Fitting an antibody to a mixed polar and hydrophobic site on a VRR-NUC domain

A surface that sets charged side chains next to oily ones poses an awkward chemical problem. A binder has to cover the hydrophobic groups without stripping water from charges and backbone atoms that it cannot supply with new partners. The site here, on a bacterial VRR-NUC domain-containing protein, was of that kind, and the binder was an antibody Fv. All structures and outcomes were computed, with each change judged from a modelled interface and nothing measured.

Target sequence: MASQKHQFIVGLVIKKIRQAGYEITAVDGKYPGLLGDKLPTPPTVLRHRPDVVGINEAGQVCIGEAKTEEDAFSKRTIEQIDDFSMLELNGFLCELTIGVPADIKTAFVSLLRSYGFISRKNINVFYVPSEIISDKTTKF

Starting Fv: VH: EVQLQQSGTVLARPGASVKMSCEASGYSLTDHSLHWVKQRPGQGLEWIGAIDLESRKTSYIQKFKGKAKLTAVTSTTSVYMELSSLTNEDSAVYYCTLIDDEYGNYYWGQGTLVTVSA VL: EIVLTQSPVTLSVTPGDSVSLSCRASRDVHFQLHWFQQTSHESPRLLIKYGPLRASGIPSRFSGSGSGTDFTLSINSVETEDFGMYFCQQSEDDAYTFGGGTKLEIK

Modelled complex:
Amino acid sequence: MASQKHQFIVGLVIKKIRQAGYEITAVDGKYPGLLGDKLPTPPTVLRHRPDVVGINEAGQVCIGEAKTEEDAFSKRTIEQIDDFSMLELNGFLCELTIGVPADIKTAFVSLLRSYGFISRKNINVFYVPSEIISDKTTKF
Amino acid sequence: EVQLQQSGTVLARPGASVKMSCEASGYSLTDHSLHWVKQRPGQGLEWIGAIDLESRKTSYIQKFKGKAKLTAVTSTTSVYMELSSLTNEDSAVYYCTLIDDEYGNYYWGQGTLVTVSA
Amino acid sequence: EIVLTQSPVTLSVTPGDSVSLSCRASRDVHFQLHWFQQTSHESPRLLIKYGPLRASGIPSRFSGSGSGTDFTLSINSVETEDFGMYFCQQSEDDAYTFGGGTKLEIK
Repeated sequence: MASQKHQFIVGLVIKKIRQAGYEITAVDGKYPGLLGDKLPTPPTVLRHRPDVVGINEAGQVCIGEAKTEEDAFSKRTIEQIDDFSMLELNGFLCELTIGVPADIKTAFVSLLRSYGFISRKNINVFYVPSEIISDKTTKF
Repeated sequence: EVQLQQSGTVLARPGASVKMSCEASGYSLTDHSLHWVKQRPGQGLEWIGAIDLESRKTSYIQKFKGKAKLTAVTSTTSVYMELSSLTNEDSAVYYCTLIDDEYGNYYWGQGTLVTVSA
Repeated sequence: EIVLTQSPVTLSVTPGDSVSLSCRASRDVHFQLHWFQQTSHESPRLLIKYGPLRASGIPSRFSGSGSGTDFTLSINSVETEDFGMYFCQQSEDDAYTFGGGTKLEIK
């Protein structure tokens, strides 16, 4: 089961993707304060299941991922970033949005640079301060 | 919690084969693989191969291709390693380790001692 | 297959000393480098994963650094339970090779 921290960051990823003009079509887990309706779990995309999938009015797909200190550096994460950022659907390169704790920002940027991901313009990473993760007033 | 139980000590003759088991419990099949490691007395750790528990794909270090064979039972989390054409160089402790590929955590079995002698 | 070279082969220290163990990879492993401790007759124990990340339950005197091809395990103020073997392992390639090990022994 995903950690509370992971679920919180997924909620923020959902908000970021919706603010970018995407409608959420699949999500791993329940987010009643954000989505209201039951959505299907995302299918496996290439090698791995994403946390969030959305689509905009033009038919472009956006994939969302939440990472924590525990999984951000794993082989699974590297494969997810590579797979999801190279995916073309409906005539568009998919957008990839990743939420990551700010405490590991420097190391995560180094990882992205090491694997050559920093040059991929469709990868969007945002960093979540520890204070926000601990905020009990935010529920999804 | 994750628990690994390996099969017992094996005494074998040169030229024979041995099949040892590793039973893992307390985990999800997704993003886990089971790896095998050899350690001769007084020597370091030598990686043999792995099996992905979901896809059943196997990988082996070149030295052990054709020597080791990994299989998994479809309905359980039991993994087997068979070593063929045994020599005294195969006398070692063999560890299984379950690796959570999502988080990078390792869970080790207690080891299986194999002794090959004439 | 990726070769990991550990140095020194043996390190003799007095409890309370601080030490550094080296692991060098034959090619870039990025952050896919892990450190294990093995005391006599026991299964290995994960200390450090992905270069600098301490595994759960590992004392803060253990720390990891490095990326790419050069990695270091540091032990601040060695304690008597720390003596034993230390191995690095890479997970960049399909074959998860180990280094040859460094023996940490009492002087």

Numbering is sequential along each chain and follows no antibody scheme. Binder residues are marked HC for the heavy chain or LC for the light chain, and unmarked residues belong to the target.

The site ran from a loop bearing the acidic E69, E70 and D71, through F73 and S74, to the basic K75 and R76 on a helix. Nearby lay I104 and a helical face presenting A107, S110, L111, S114 and Y115. The starting Fv was the first incumbent, and each candidate was built from the incumbent of the moment and compared with it.

The first candidate combined HC E102->A, LC Q32->F and LC Y50->F, and came out far behind in the prediction. In the starting model, HC E102 in CDR-H3 lay against R76 and made a backbone hydrogen bond to S74, although its charge sat close to that of D71. LC Q32 in CDR-L1 hydrogen-bonded to the F73 backbone, and LC Y50 in CDR-L2 rested on F73 and S74. The mutant could not be placed reliably on the target. Stripping away polar groups may have been costly, but no single mutation could be blamed.

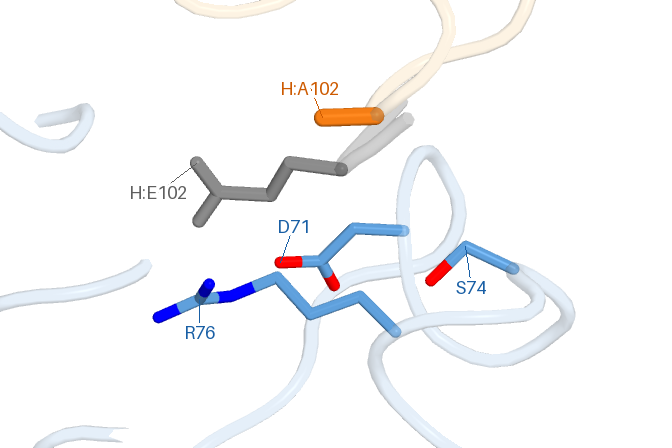
HC E102->A near target D71, S74 and R76, with the old side chain gray, the new one orange and target residues blue. These views use one predicted model apiece and draw its polar contacts as dashes; the text follows the consensus of the predictions, so the two can differ.

HC D31->P, LC Y50->N and LC D94->R together fell behind in the prediction. HC D31 in CDR-H1 had formed a salt bridge with R76, and LC D94 in CDR-L3 another with K75. The mutations removed both acids, put a positive charge where one had faced a lysine, and took away the ring beside F73. Any of these could have hurt, and the model offered no dependable pose to distinguish them.

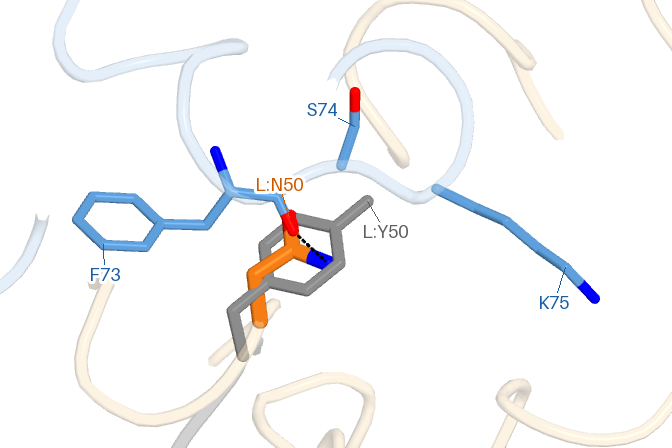
LC Y50->N with target F73, S74 and K75.

LC P52->F, tried alone, came out ahead in the prediction. The CDR-L2 proline had made no persistent contact, whereas the phenylalanine reached F73 and A107, and neighbouring LC L53 gave up its own contact with F73. A large nonpolar ring suits such a patch, and the gain probably came from burying more hydrophobic surface. This candidate became the incumbent.

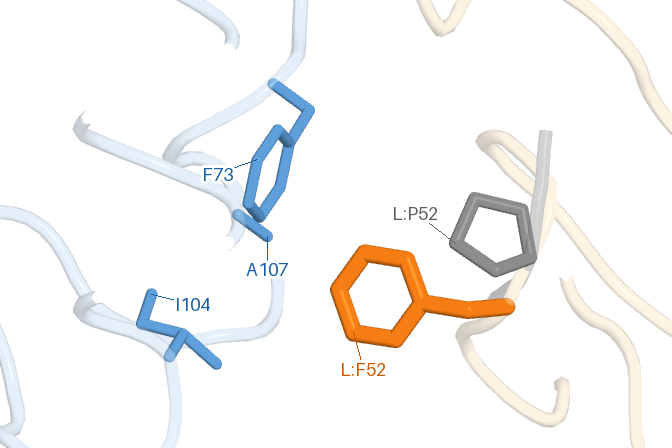
LC P52->F with target F73, I104 and A107.

Pairing LC Y50->N with LC E92->I put the next candidate behind in the prediction. The asparagine still touched F73 but no longer covered S74. In CDR-L3, the isoleucine only grazed Y115, to which the glutamate had hydrogen-bonded. LC H30 in CDR-L1 also shifted its hydrogen bond from the backbone of S114 to the side chain. Both mutated positions had thinner contacts, so either could have accounted for the loss.

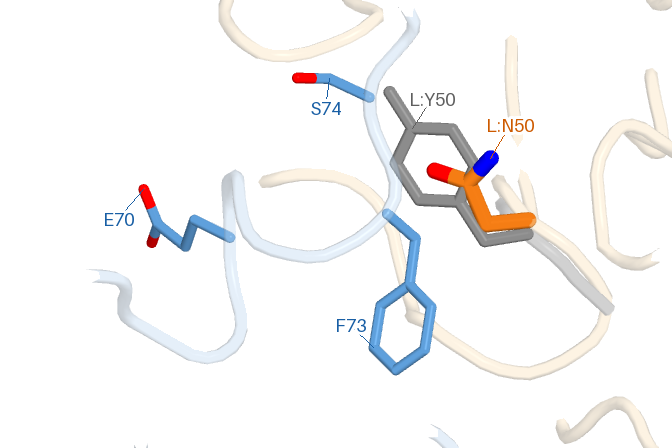
LC Y50->N with target E70, F73 and S74.

With LC S91->R and LC E92->F, the prediction dropped far behind the incumbent. LC S91 had no regular partner on the target, while LC E92 had its hydrogen bond to Y115. Two bulky side chains side by side may have been hard to accommodate in this version of CDR-L3, but the pose was too uncertain to show what happened.

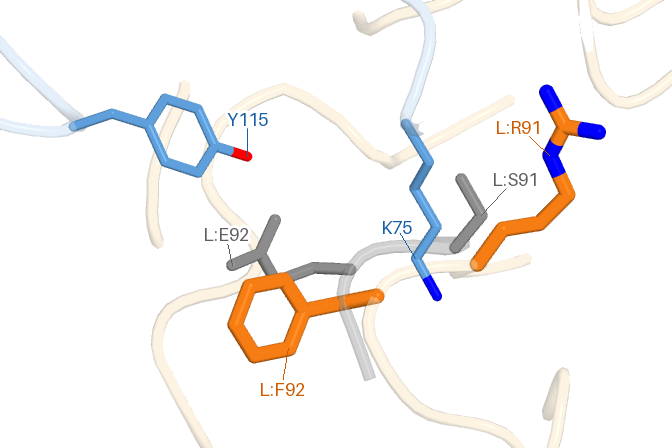
LC S91->R and LC E92->F with target K75 and Y115.

LC Q32->D with LC Y50->H also finished far behind in the prediction. Glutamine can both donate and accept hydrogen bonds, whereas aspartate is shorter, charged and normally only an acceptor, so it may have been unable to keep the bond to the F73 backbone. Histidine offered a smaller, more polar ring to F73 and S74. These remained guesses, because no trustworthy arrangement of the complex emerged.

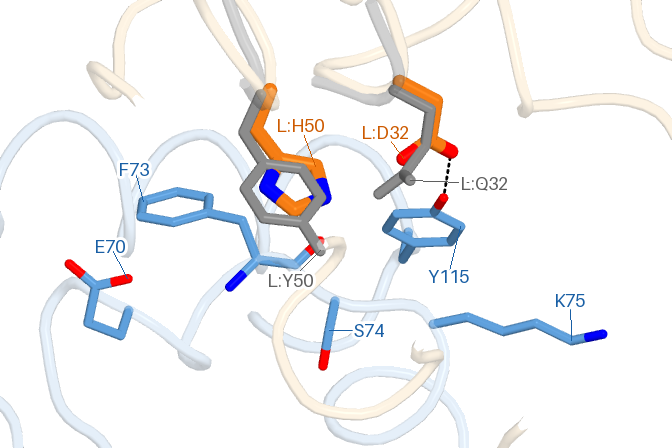
LC Q32->D and LC Y50->H with target E70, F73, S74, K75 and Y115.

HC D31->S came out about level in the prediction, and the incumbent stayed. The aspartate's salt bridge with R76 gave way to a glancing contact from serine. That ion pair apparently contributed little, as often happens when water competes well for both charges.

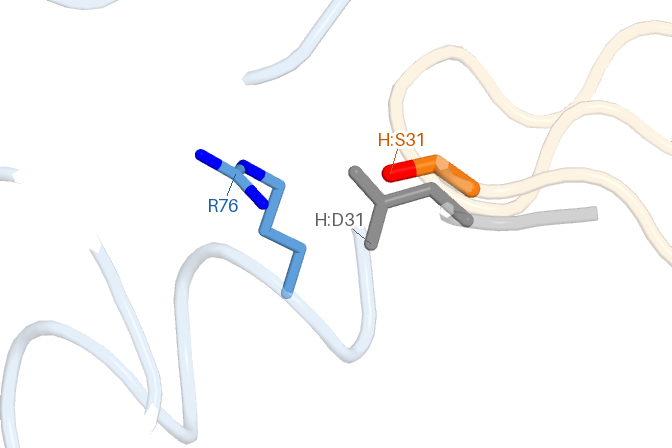
HC D31->S with target R76.

LC F52->G landed behind in the prediction. Glycine kept neither of the ring's contacts with F73 and A107. It may also have loosened the loop, but since proline had likewise missed this patch and fared worse than phenylalanine, lost hydrophobic contact was the simpler explanation.

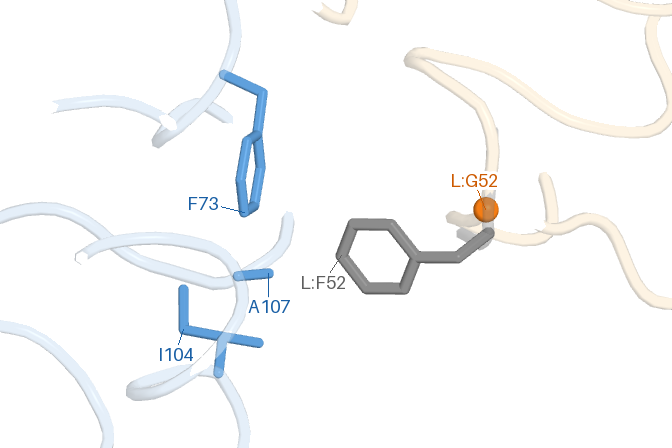
LC F52->G with target F73, I104 and A107.

A candidate carrying HC Y103->K and LC H30->L trailed far behind in the prediction. HC Y103 in CDR-H3 had lain across E70 and D71, while LC H30 had leaned on S114 and Y115 and hydrogen-bonded to the S114 backbone. Lysine might seem a natural partner for two acids, but it lacks a ring's flat surface, and leucine has no side-chain group for hydrogen bonding. With no credible pose, the two effects could not be separated.

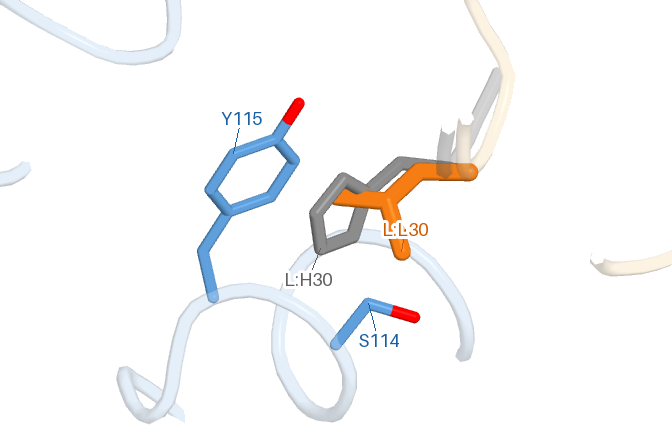
LC H30->L with target S114 and Y115.

LC Y50->W left the prediction essentially level. The larger indole kept the contacts with F73 and S74 and extended to E70. There was evidently room for it, but the extra contact brought no clear advantage, and the incumbent kept its tyrosine.

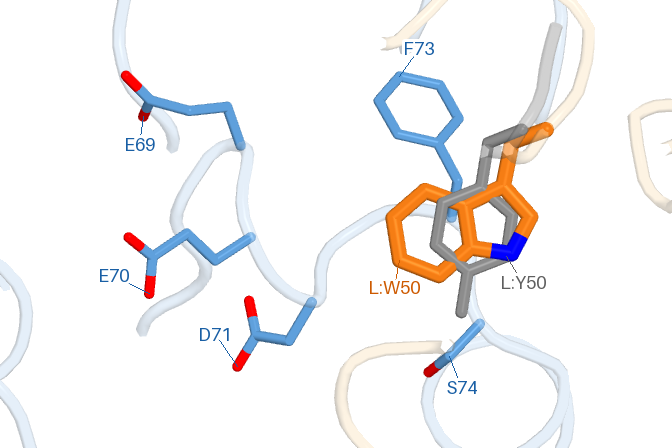
LC Y50->W with target E69, E70, D71, F73 and S74.

The combination of HC Y103->H, LC Y50->W and LC S91->R moved ahead in the prediction. The tryptophan again covered F73 and S74, but now hydrogen-bonded to the E70 backbone, presumably through its indole NH. HC H103 kept the contact with E70 and let go of D71. LC R91 gained a hydrogen bond to K75 through its own backbone, so this was no charge pairing. Elsewhere, LC H30 traded its bond to the S114 backbone for one to Y115, LC E92 lost its bond to Y115, and HC E102 lost its bond to S74.

Since the tryptophan alone had made no difference, the gain appeared to need at least one of its companions, perhaps through a small resettling of the interface. All three mutations passed into the new incumbent.

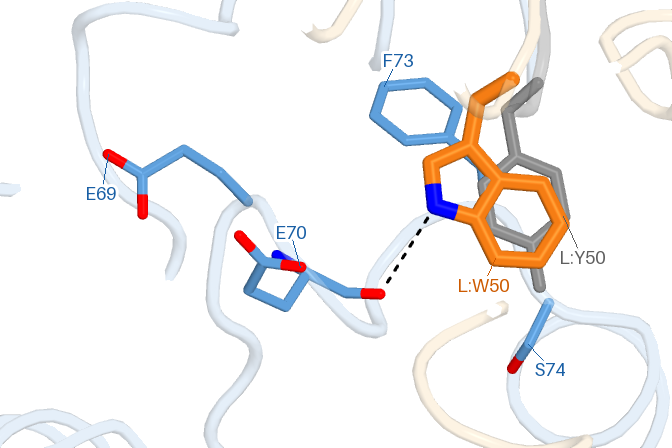
LC Y50->W with target E69, E70, F73 and S74.

LC F31->L came out far behind in the prediction. This CDR-L1 phenylalanine had spanned F73, A107, S110 and L111, linking the target's loop to its helix, and leucine reached only L111. The bond from LC W50 to the E70 backbone disappeared too, and a restored bond between LC E92 and Y115 did not compensate. Hydrophobicity alone seemed insufficient here without the breadth of the ring.

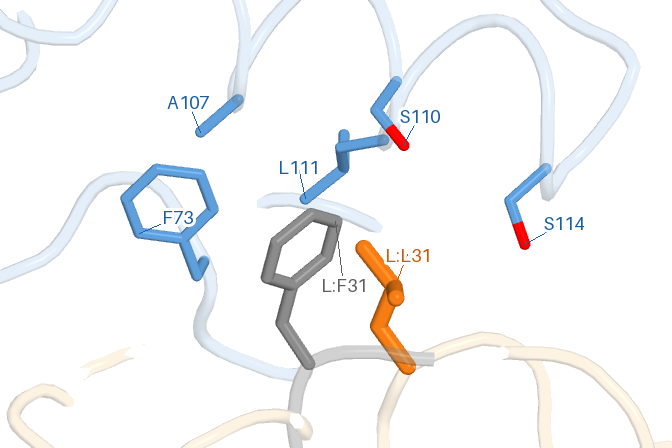
LC F31->L with target F73, A107, S110, L111 and S114.

Shortening a CDR-L2 side chain with LC L53->A set the prediction far back. In this incumbent the leucine lay against E69 and E70, probably along their aliphatic stems, and alanine held no lasting contact. LC W50 lost its bond to the E70 backbone, LC F52 lost touch with I104, and LC E92 replaced LC H30 in bonding to Y115. The spread of these changes suggested that the leucine helped to seat its aromatic neighbours.

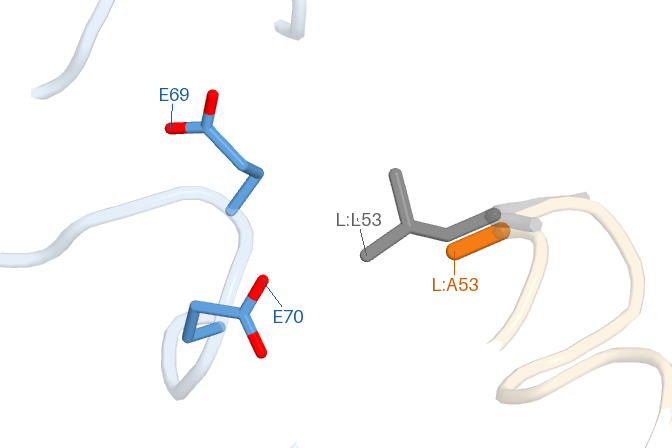
LC L53->A with target E69 and E70.

LC W50->Y, LC F52->P and LC A95->V together ended far behind in the prediction. The two reversions removed the indole that had bonded to the E70 backbone and the ring that had covered F73, I104 and A107. LC A95 in CDR-L3 had not engaged the target consistently. The mutant's position was unresolved, and although the outcome agreed with earlier evidence for LC F52, the valine could have contributed.

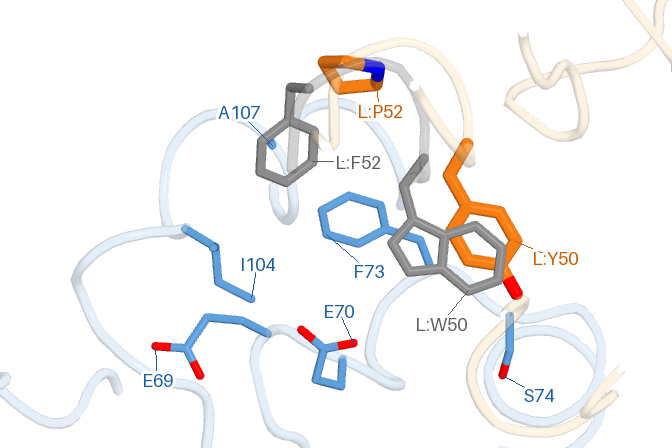
LC W50->Y and LC F52->P with target E69, E70, F73, S74, I104 and A107.

HC E102->D with LC E92->F pulled ahead in the prediction and became the incumbent. The shorter acid stayed against R76, losing the salt bridge that the glutamate had by then formed there, but also escaping the closeness to D71. LC F92 kept the backbone hydrogen bond that LC E92 had been making to K75, and LC H30 switched its hydrogen bond from Y115 to S114. Relief of like-charge repulsion was plausible, though neither mutation was isolated and the contacts showed no role for the new ring. Notably, LC R91 and LC F92 had fared badly as a pair earlier, so their effect seemed to depend on the surrounding residues.

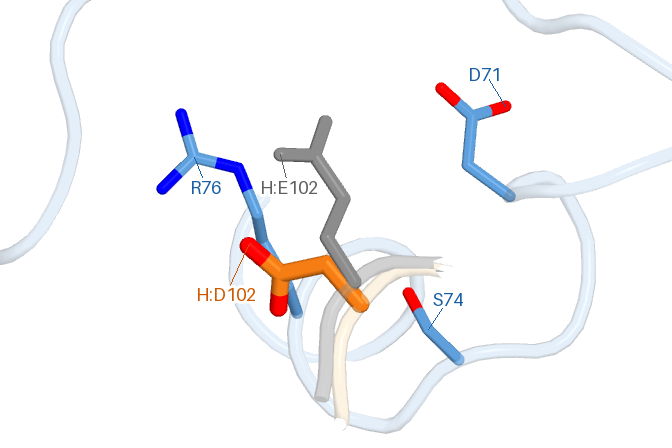
HC E102->D with target D71, S74 and R76.

That design was the best overall, far ahead of the start in the prediction and with a confidently modelled interface. It carried HC E102->D, HC Y103->H, LC Y50->W, LC P52->F, LC S91->R and LC E92->F.

Final Fv: VH: EVQLQQSGTVLARPGASVKMSCEASGYSLTDHSLHWVKQRPGQGLEWIGAIDLESRKTSYIQKFKGKAKLTAVTSTTSVYMELSSLTNEDSAVYYCTLIDDDHGNYYWGQGTLVTVSA VL: EIVLTQSPVTLSVTPGDSVSLSCRASRDVHFQLHWFQQTSHESPRLLIKWGFLRASGIPSRFSGSGSGTDFTLSINSVETEDFGMYFCQQRFDDAYTFGGGTKLEIK

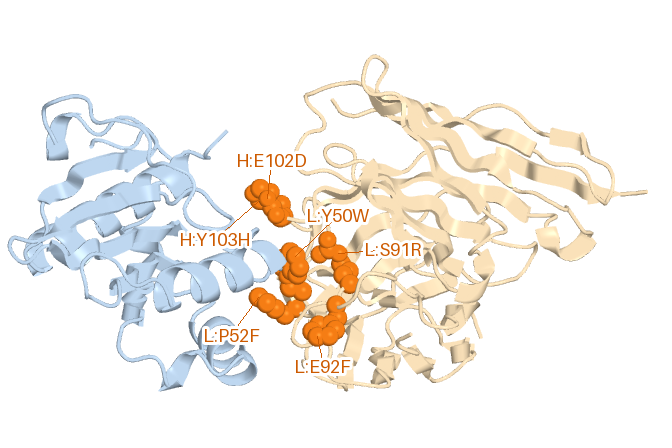
The whole final complex, with the target pale blue, the binder pale orange and side chains that differ from the start as orange spheres.

For this target, the predictions favored above all a broad nonpolar cover around F73. The clearest evidence was for phenylalanines at LC 31 and LC 52, reaching I104, A107, S110 and L111 between them, and for leucine at LC 53 against E69 and E70. LC 50 suited a large aromatic, with tryptophan able to bond to the E70 backbone in the right company.

Around that core, the favored model used polar contacts whose individual worth was less certain: LC Q32 to the F73 backbone, LC H30 to S114, framework LC K49 in a salt bridge with E70, and the backbone of LC 91 to 93 to K75. HC H103 met E70, and a short acid at HC 102 met R76 while staying clear of D71. The predictions argued against shrinking LC 31, 52 or 53, and more tentatively against small polar residues at LC 50 or losing the hydrogen-bonding side chains at LC 30 and 32. They gave little reason to prize salt bridges to R76 over hydrophobic fit.